Q: How does a binder grip a stretch of β-sheet where glycines and small side chains lie among lysines and acidic residues? That is the problem posed by this site on a bacterial lipid/polyisoprenoid-binding YceI-like protein.

The target: MKQFVTTLLILATLILQAQDKYLTKSGSLGFEASVPSFEEVKAKNESVTVILNTENGEIAALLLVKGFRFKNALMEEHFNENYAESELYPKATFRGKIVNFSMDGLEGSKIQKVTIEGKLDFHGKTKQVTHITANISKNEHIISIEGSFIVQASDFNIEIPKIVKNKLSNEVHVAFNFDLVKK

The starting nanobody: QVQLVESGGGLVQAGGSLRLSCAASGRTSRPYVTGWFRQAPGKEREIVGAIKSSDGSTYYADSVRGRVTISRDYAQNTVYLQMNSLKPEDTAVYYCAAVRFWVGPAPTDPDDYGYWGQGTQVTVSS

Here is the predicted structure of the unmutated complex.
């Protein structure tokens, strides 16, 4: 009898932890490093894994760098071989939190504006990113997170050669849209 | 999948106004970009304008600049096209279209939009 009650309590605890997680394996993240008059240098990755713990607002994301798609195949090859070095550094990760996250703020299909902060690991470098602005909304069992931020390629040990500065910017604009499903 | 439904088309006299609506449904994420396109008989589909969900920024084609306004209602997941000072050359089928994710300025090429409504007729009589 005591073992059965203990097993039920442990199982109930595991169920409650599962109810606090929202996840996707098909999140969208893209970047643009083009100067304003040149659109060729942008890419998107639609296979981003994102996990959100709704109890504390902790969020983690992971993508494969080779999952970035460019319209120009030569640019995609150059990105992987000469800038990201994706054979050596195959993943990008983010670990952080949504500041002031509240499930109550999402009731009634309301949009909650938040700041996300954490550590971005890319190209073998880790950068603290503190001012990611995002919008969060919830509809039934889906939490949608969309936002953008700017990083410098040089912060990740990527230098833009002078010969291509008429096409490429050190300032990289990142955008994301994640539809997380309750686990 | 995003489903788009236009409404508000009809017949209007030149100089008049009309408001089109584009309601999005299906998945819970909002389209990242909602665009309005139009196609007159015998012509190619052309952009009228677009709005980004991330910051509300808008784009307007030169042919309609100053006469149209795009706005959105987040709670109802609806995008509006307000058209004023309508001219007979504005007569077309108007389509809303969406891109679920986009980096940079809103696209103006119809081929960049993956989801389309069925269209609503706007007829401007002289």
């Amino acid at each position: 009898m005591k073992q059965f009650v203990t097993t039920l309590l442990i199982l109930a605890t595991l169920i409650l932890q599962a109810q606090d997680k929202y996840l996707t394996k098909s999140g969208s993240l893209g970047f643009e490093a083009s100067v304003p008059s040149f659109e060729e240098v942008k890419a998107k990755n639609e296979s981003v894994t994102v996990i959100l713990n709704t109890e504390n607002g902790e969020i983690a994301a992971l993508l494969l760098v080779k999952g970035f798609r460019f319209k120009n195949a030569l640019m995609e090859e150059h990105f992987n071989e000469n800038y990201a070095e994706s054979e050596l550094y195959p993943k990008a990760t983010f670990r952080g939190k949504i500041v002031n996250f509240s499930m109550d703020g999402l009731e009634g299909s309301k949009i909650q504006k938040v700041t996300i902060e954490g550590k971005l690991d890319f190209h073998g470098k880790t950068k603290q990113v503190t001012h990611i602005t995002a919008n969060i909304s919830k509809n039934e069992h889906i939490i949608s997170i969309e936002g953008s931020f700017i990083v410098q390629a040089s912060d990740f040990n990527i230098e833009i050669p002078k010969i291509v500065k008429n096409k490429l910017s050190n300032e990289v604009h990142v955008a994301f849209n994640f539809d997380l499903v309750k686990k | 999948q995003v489903q788009l439904v236009e409404s508000g088309g009809g017949l209007v006299q030149a100089g008049g106004s009309l408001r089109l609506s584009c309601a999005a449904s299906g998945r819970t994420s909002r389209p990242y970009v909602t665009g309005w396109f139009r196609q007159a008989p015998g012509k190619e589909r052309e952009i009228v304008g677009a709005i980004k969900s991330s910051d509300g920024s808008t784009y307007y084609a030169d042919s309609v600049r100053g006469r149209v306004t795009i706005s959105r209602d987040y709670a109802q997941n609806t995008v509006y096209l307000q058209m004023n000072s309508l001219k007979p050359e504005d007569t077309a089928v108007y389509y809303c279209a969406a891109v679920r994710f986009w980096v940079g300025p809103a696209p103006t090429d119809p081929d960049d939009y993956g989801y389309w409504g069925q269209g609503t007729q706007v007829t401007v009589s002289s």

A: It has to suit both shape and charge. Every structure and binding effect here is a model's prediction, presumably a sensible guess but never a measurement. Numbering is sequential along each chain.

Q: With the starting nanobody as the reference, what does R30T+Y32E do?

A: Binder Arg30 rests on target Ile111, while Tyr32 covers target Glu146, Ala175 and Asn177 and hydrogen-bonds to the Gly147 backbone. The calculation disfavors this mutant. It has no reliable pose, though an acid near target Glu146 could be repelled.

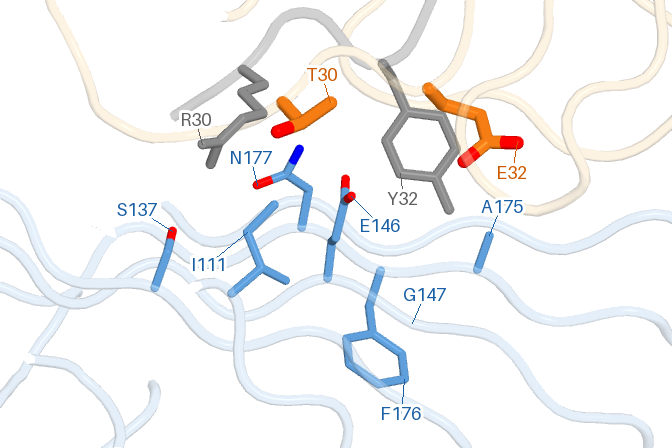
R30T+Y32E near target Ile111, Glu146 and Asn177, with old side chains gray, new ones orange and target residues blue. Throughout, dashed lines are the polar contacts of just the one model drawn; the text counts only contacts that most of the models share.

Q: What about S54L+W102F?

A: Binder Ser54 hydrogen-bonds through its backbone to target Glu146, and Trp102 leans on target Lys42. The mutant is expected to be a stronger binder and becomes the reference. Leu54 keeps that bond, adds one to target Asn135 and lies against Glu146 and Gly147, while Phe102 only grazes the lysine. The added packing may explain the gain, but neither swap is isolated.

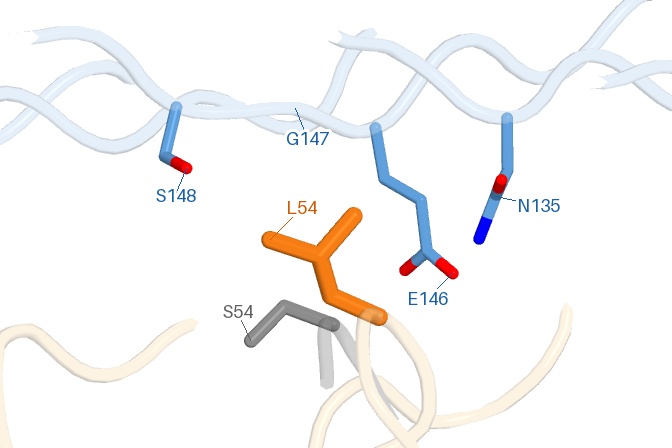
S54L beside target Asn135, Glu146 and Gly147.

Q: And V99D?

A: Val99, in the binder's CDR3, has no lasting target contact. This swap is strongly disfavored by the calculation, and no dependable pose emerges to explain why.

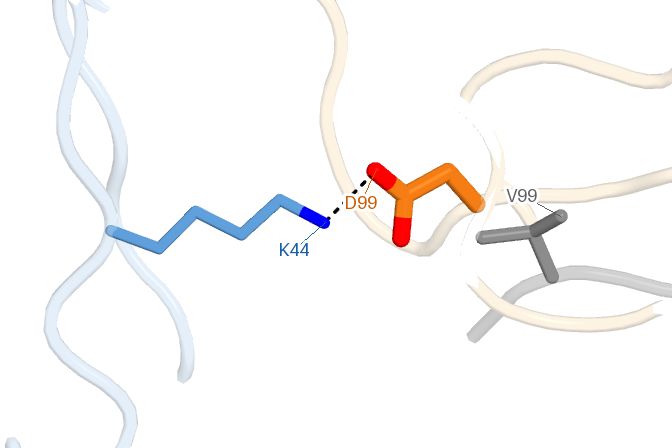
V99D near target Lys44.

Q: How does L54S+F101P fare?

A: It removes the binder's Leu54 from target Glu146 and Gly147, and Phe101 from a patch spanning target Ser28 to Gly30, Lys44 and Ala175 to Asn177. A much weaker binder is expected. Its placement is uncertain; proline may distort CDR3, and losing the leucine may also hurt.

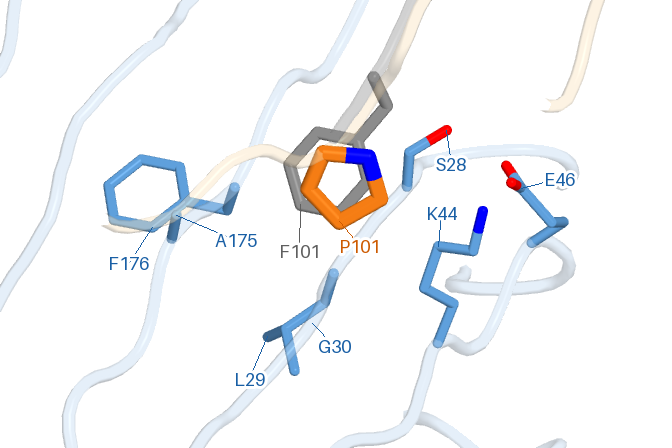
F101P over target Ser28, Leu29, Lys44 and Phe176.

Q: What happens with F102L+D112T?

A: Binder Phe102 grazes target Lys42, and Asp112 forms a salt bridge with target Lys71. The calculation heavily disfavors the pair. Without a trustworthy pose, the lost bridge is only a suspect.

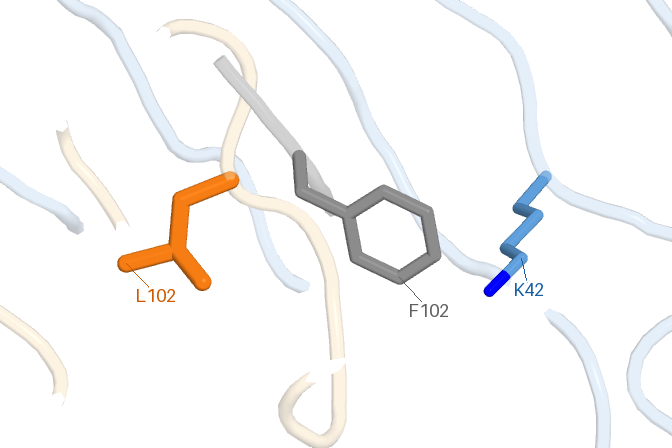
F102L near target Lys42, laid onto the earlier design's pose.

Q: And G104D?

A: Binder Gly104 brushes target Glu32. This mutant is expected to be a far weaker binder. It finds no clear pose, perhaps because the two acids repel or the loop needs glycine's flexibility.

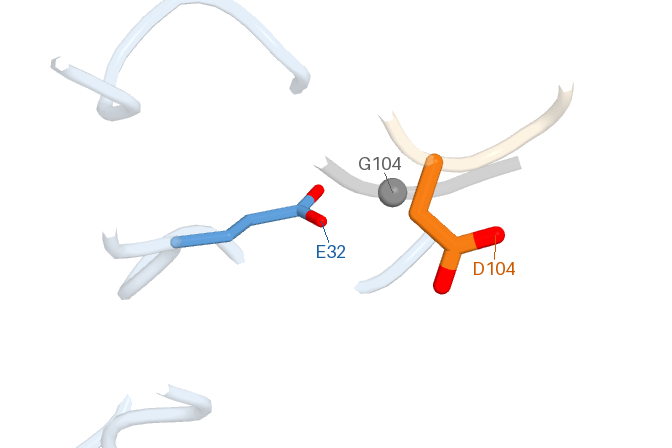
G104D near target Glu32, laid onto the earlier design's pose.

Q: What does F101V do?

A: It replaces the binder's ring on the patch around target Leu29 and Phe176. The calculation favors it, making it the reference. Val101 gives up target Gly30 and Asn177, holds the rest and gains a backbone hydrogen bond to Lys44. Binder Arg30 gains one to target Asn177, though Ser29 loses its bond to target Asp179. A compact nonpolar group may let the backbone settle closer.

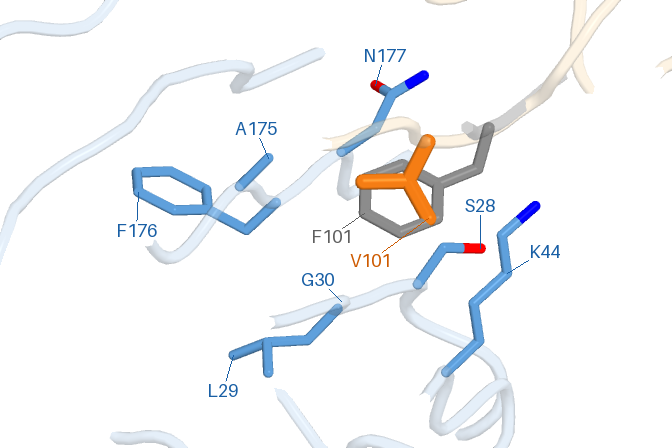
F101V among target Ser28, Leu29, Lys44, Ala175 and Phe176.

Q: What about R27W+T28Y, in CDR1?

A: In this reference, binder Arg27 skims target Ile142 and Thr28 rests on target Asp179. The expectation is a weaker binder. Both rings make much the same contacts as the residues they replace, leaving the decline unexplained.

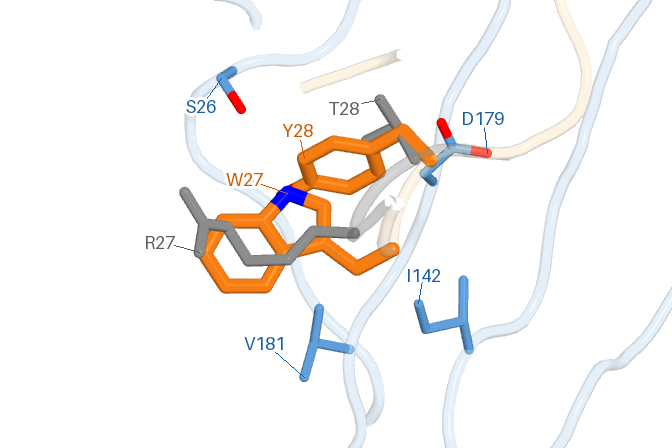
R27W+T28Y near target Ile142 and Asp179.

Q: And L54S+V103H?

A: Binder Leu54 now covers target Asn135, Glu146 and Gly147, while Val103 lies on target Gly30 to Glu32 and His173. The mutant is sharply disfavored by the calculation. No pose is convincing, but both swaps put polar groups where nonpolar ones pack, which is plausibly costly.

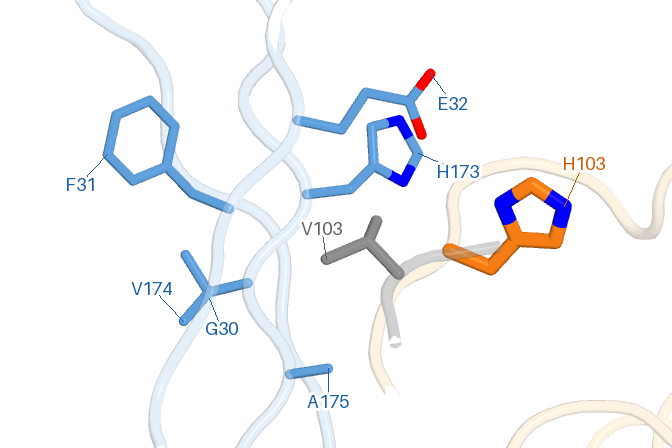
V103H beside target Gly30, Phe31, Glu32 and His173.

Q: How about T28S+V101T?

A: Binder Thr28 touches target Asp179, and Val101 sits on its patch, bonded to target Lys44. This is expected to be a weaker binder. Ser28 hardly reaches its partner. Thr101 hydrogen-bonds to the target's own Ser28 but loses Leu29, Lys44 and Ala175, so its hydroxyl may draw the loop out of position.

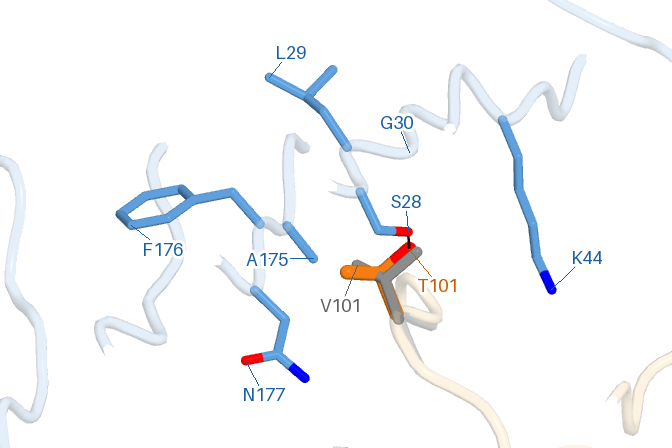
V101T among target Ser28, Lys44, Phe176 and Asn177.

Q: What does V99D do in the present reference?

A: Binder Val99 now lightly touches target Lys44. Here the swap is favored by the calculation and carried forward. Asp99 forms a salt bridge with that lysine despite nearby target Glu46. Binder Gly104 gains a backbone bond to target Glu32, while Val101 loses its own. Only F101V separates the two backgrounds, so the smaller neighbor probably brings the lysine within reach.

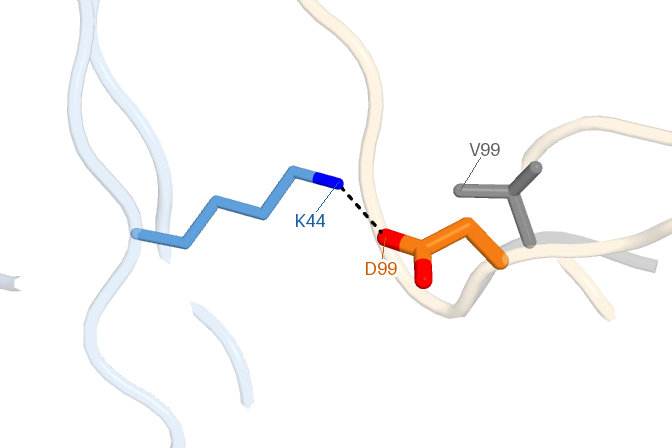
V99D near target Lys44.

Q: And S53T+D112Y?

A: Binder Ser53 hydrogen-bonds to target Glu146, and Asp112 now bridges target Lys42 and Lys71. A far weaker binder is expected. Thr53 loses steady contact, and Tyr112 lies against both lysines without pairing with their charges. Either loss could be responsible.

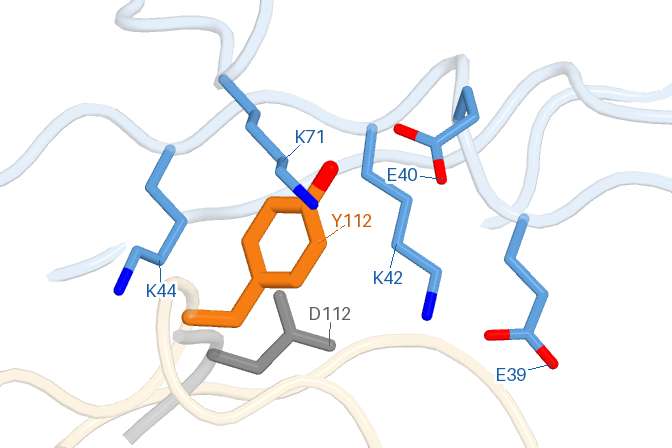
D112Y beside target Glu40, Lys42, Lys44 and Lys71.

Q: What comes of Y32A+G114D?

A: Binder Tyr32 rests on target Glu146 and Ala175, while Gly114 has no regular partner. The calculation favors this mutant, which becomes the reference. Ala32 makes only faint contact, Asp114 adds a salt bridge to target Lys44, and binder Arg27 gains hydrogen bonds to target Ser26 and Ser28. The new charge pair, the room freed in CDR1, or both may help.

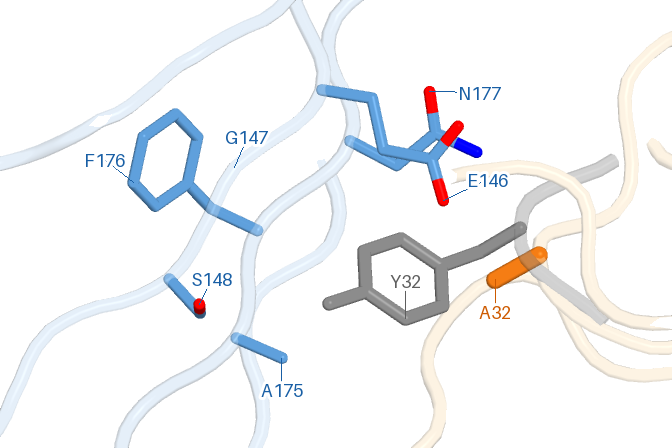
Y32A near target Glu146, Ala175 and Asn177.

Q: What about L54T?

A: Binder Leu54 lies across target Asn135, Glu146 and Gly147. Threonine is disfavored by the calculation. It keeps the backbone bond to Asn135 but packs only against Glu146, suggesting that leucine's longer nonpolar reach matters.

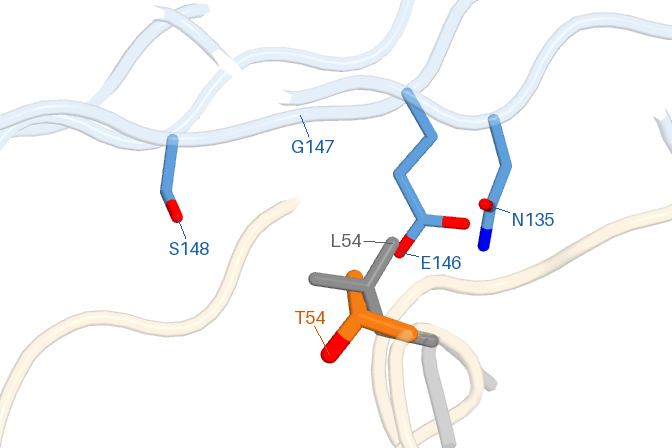
L54T beside target Asn135, Glu146 and Gly147.

Q: And D109W?

A: Binder Asp109 pairs with target Lys71 but sits near target Glu40. Predicted binding is about unchanged, so the reference stays. Trp109 makes no stable contact, while binder Asp111 gains a backbone bond to the lysine. That bond and relief from repulsion may offset the lost bridge.

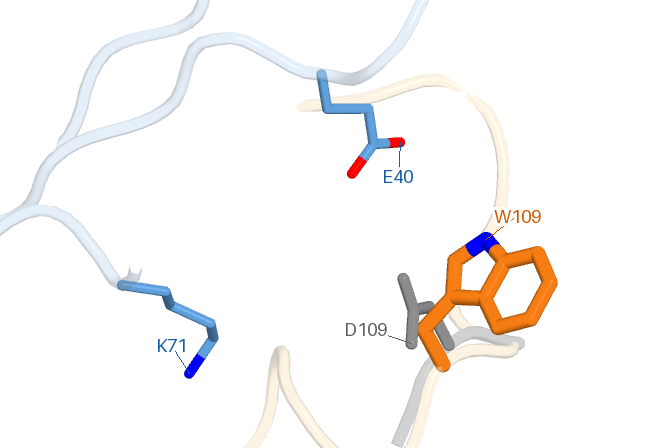
D109W near target Glu40 and Lys71.

Q: How does P31V+V101P do?

A: Binder Pro31 just reaches target Asn177, and Val101 contacts target Ser28, Leu29, Lys44, Ala175 and Phe176. The calculation strongly disfavors the mutant and cannot place it reliably. Proline may again constrain CDR3 badly, although it never appears as a lone swap.

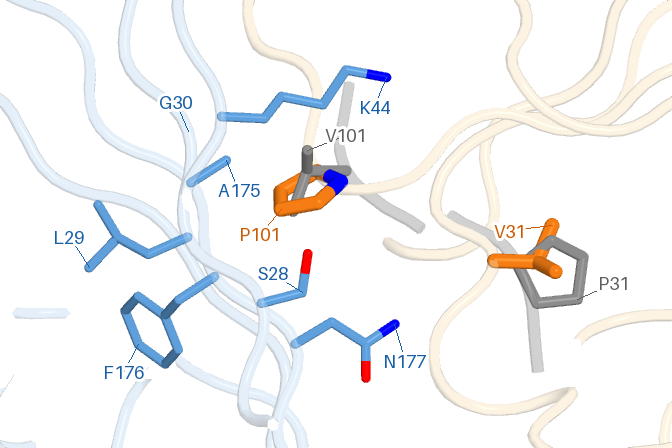
P31V+V101P near target Leu29, Lys44, Phe176 and Asn177.

Q: And A32Y+V101W?

A: Binder Ala32 brushes target Glu146 and Asn177, and Val101 occupies the same patch. This is expected to be a much weaker binder. Its pose is unresolved; tryptophan may be too bulky there, and the restored tyrosine may contribute.

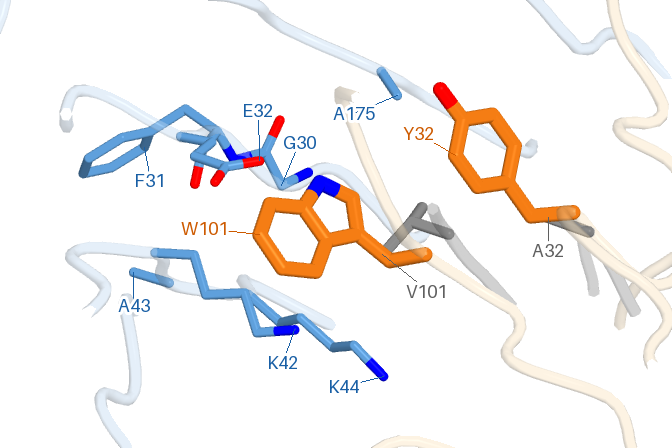
A32Y+V101W with target Gly30, Phe31, Lys44 and Ala175.

Q: Which design comes out best overall?

A: The one carrying Y32A+S54L+V99D+F101V+W102F+G114D. It is expected to be a far stronger binder than the start, and its interface is confidently predicted.

Its sequence: QVQLVESGGGLVQAGGSLRLSCAASGRTSRPAVTGWFRQAPGKEREIVGAIKSLDGSTYYADSVRGRVTISRDYAQNTVYLQMNSLKPEDTAVYYCAADRVFVGPAPTDPDDYDYWGQGTQVTVSS

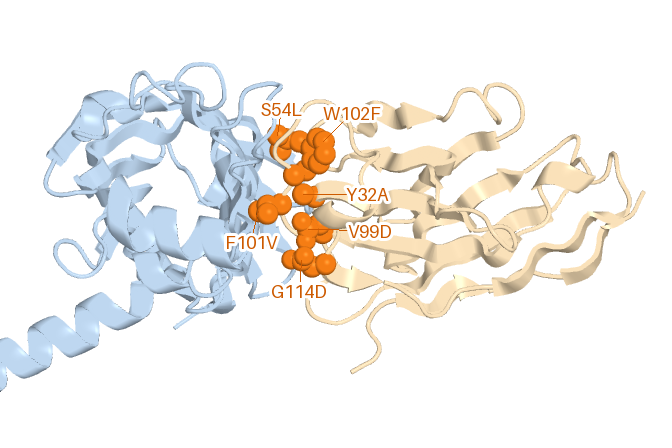
The final complex, with the target pale blue, the binder pale orange and side chains that differ from the start as orange spheres.

Q: So what does this target want from a binder?

A: The predictions favor aliphatic side chains lying on the sheet: binder Val101 against target Leu29 and Phe176, Val103 against target Phe31 and Ala175, and Leu54 across target Glu146 and Gly147.

Around these they favor complementary charge. Binder Asp99 and Asp114 meet target Lys44, and Asp112 meets target Lys42 and Lys71, whereas the binder's Asp109 appears dispensable. Binder Arg30 and Arg100 pair with target Asp179, Arg27 pairs with target Glu46, and Ser53 hydrogen-bonds to target Glu146.

They disfavor aspartate at binder position 104 and threonine at 54. Judging only from paired swaps, they also discourage proline, threonine or tryptophan at 101, histidine at 103, glutamate at 32 and removing the acid at 112. Context matters as well: aspartate at 99 is favored with valine at 101, but strongly disfavored with phenylalanine there.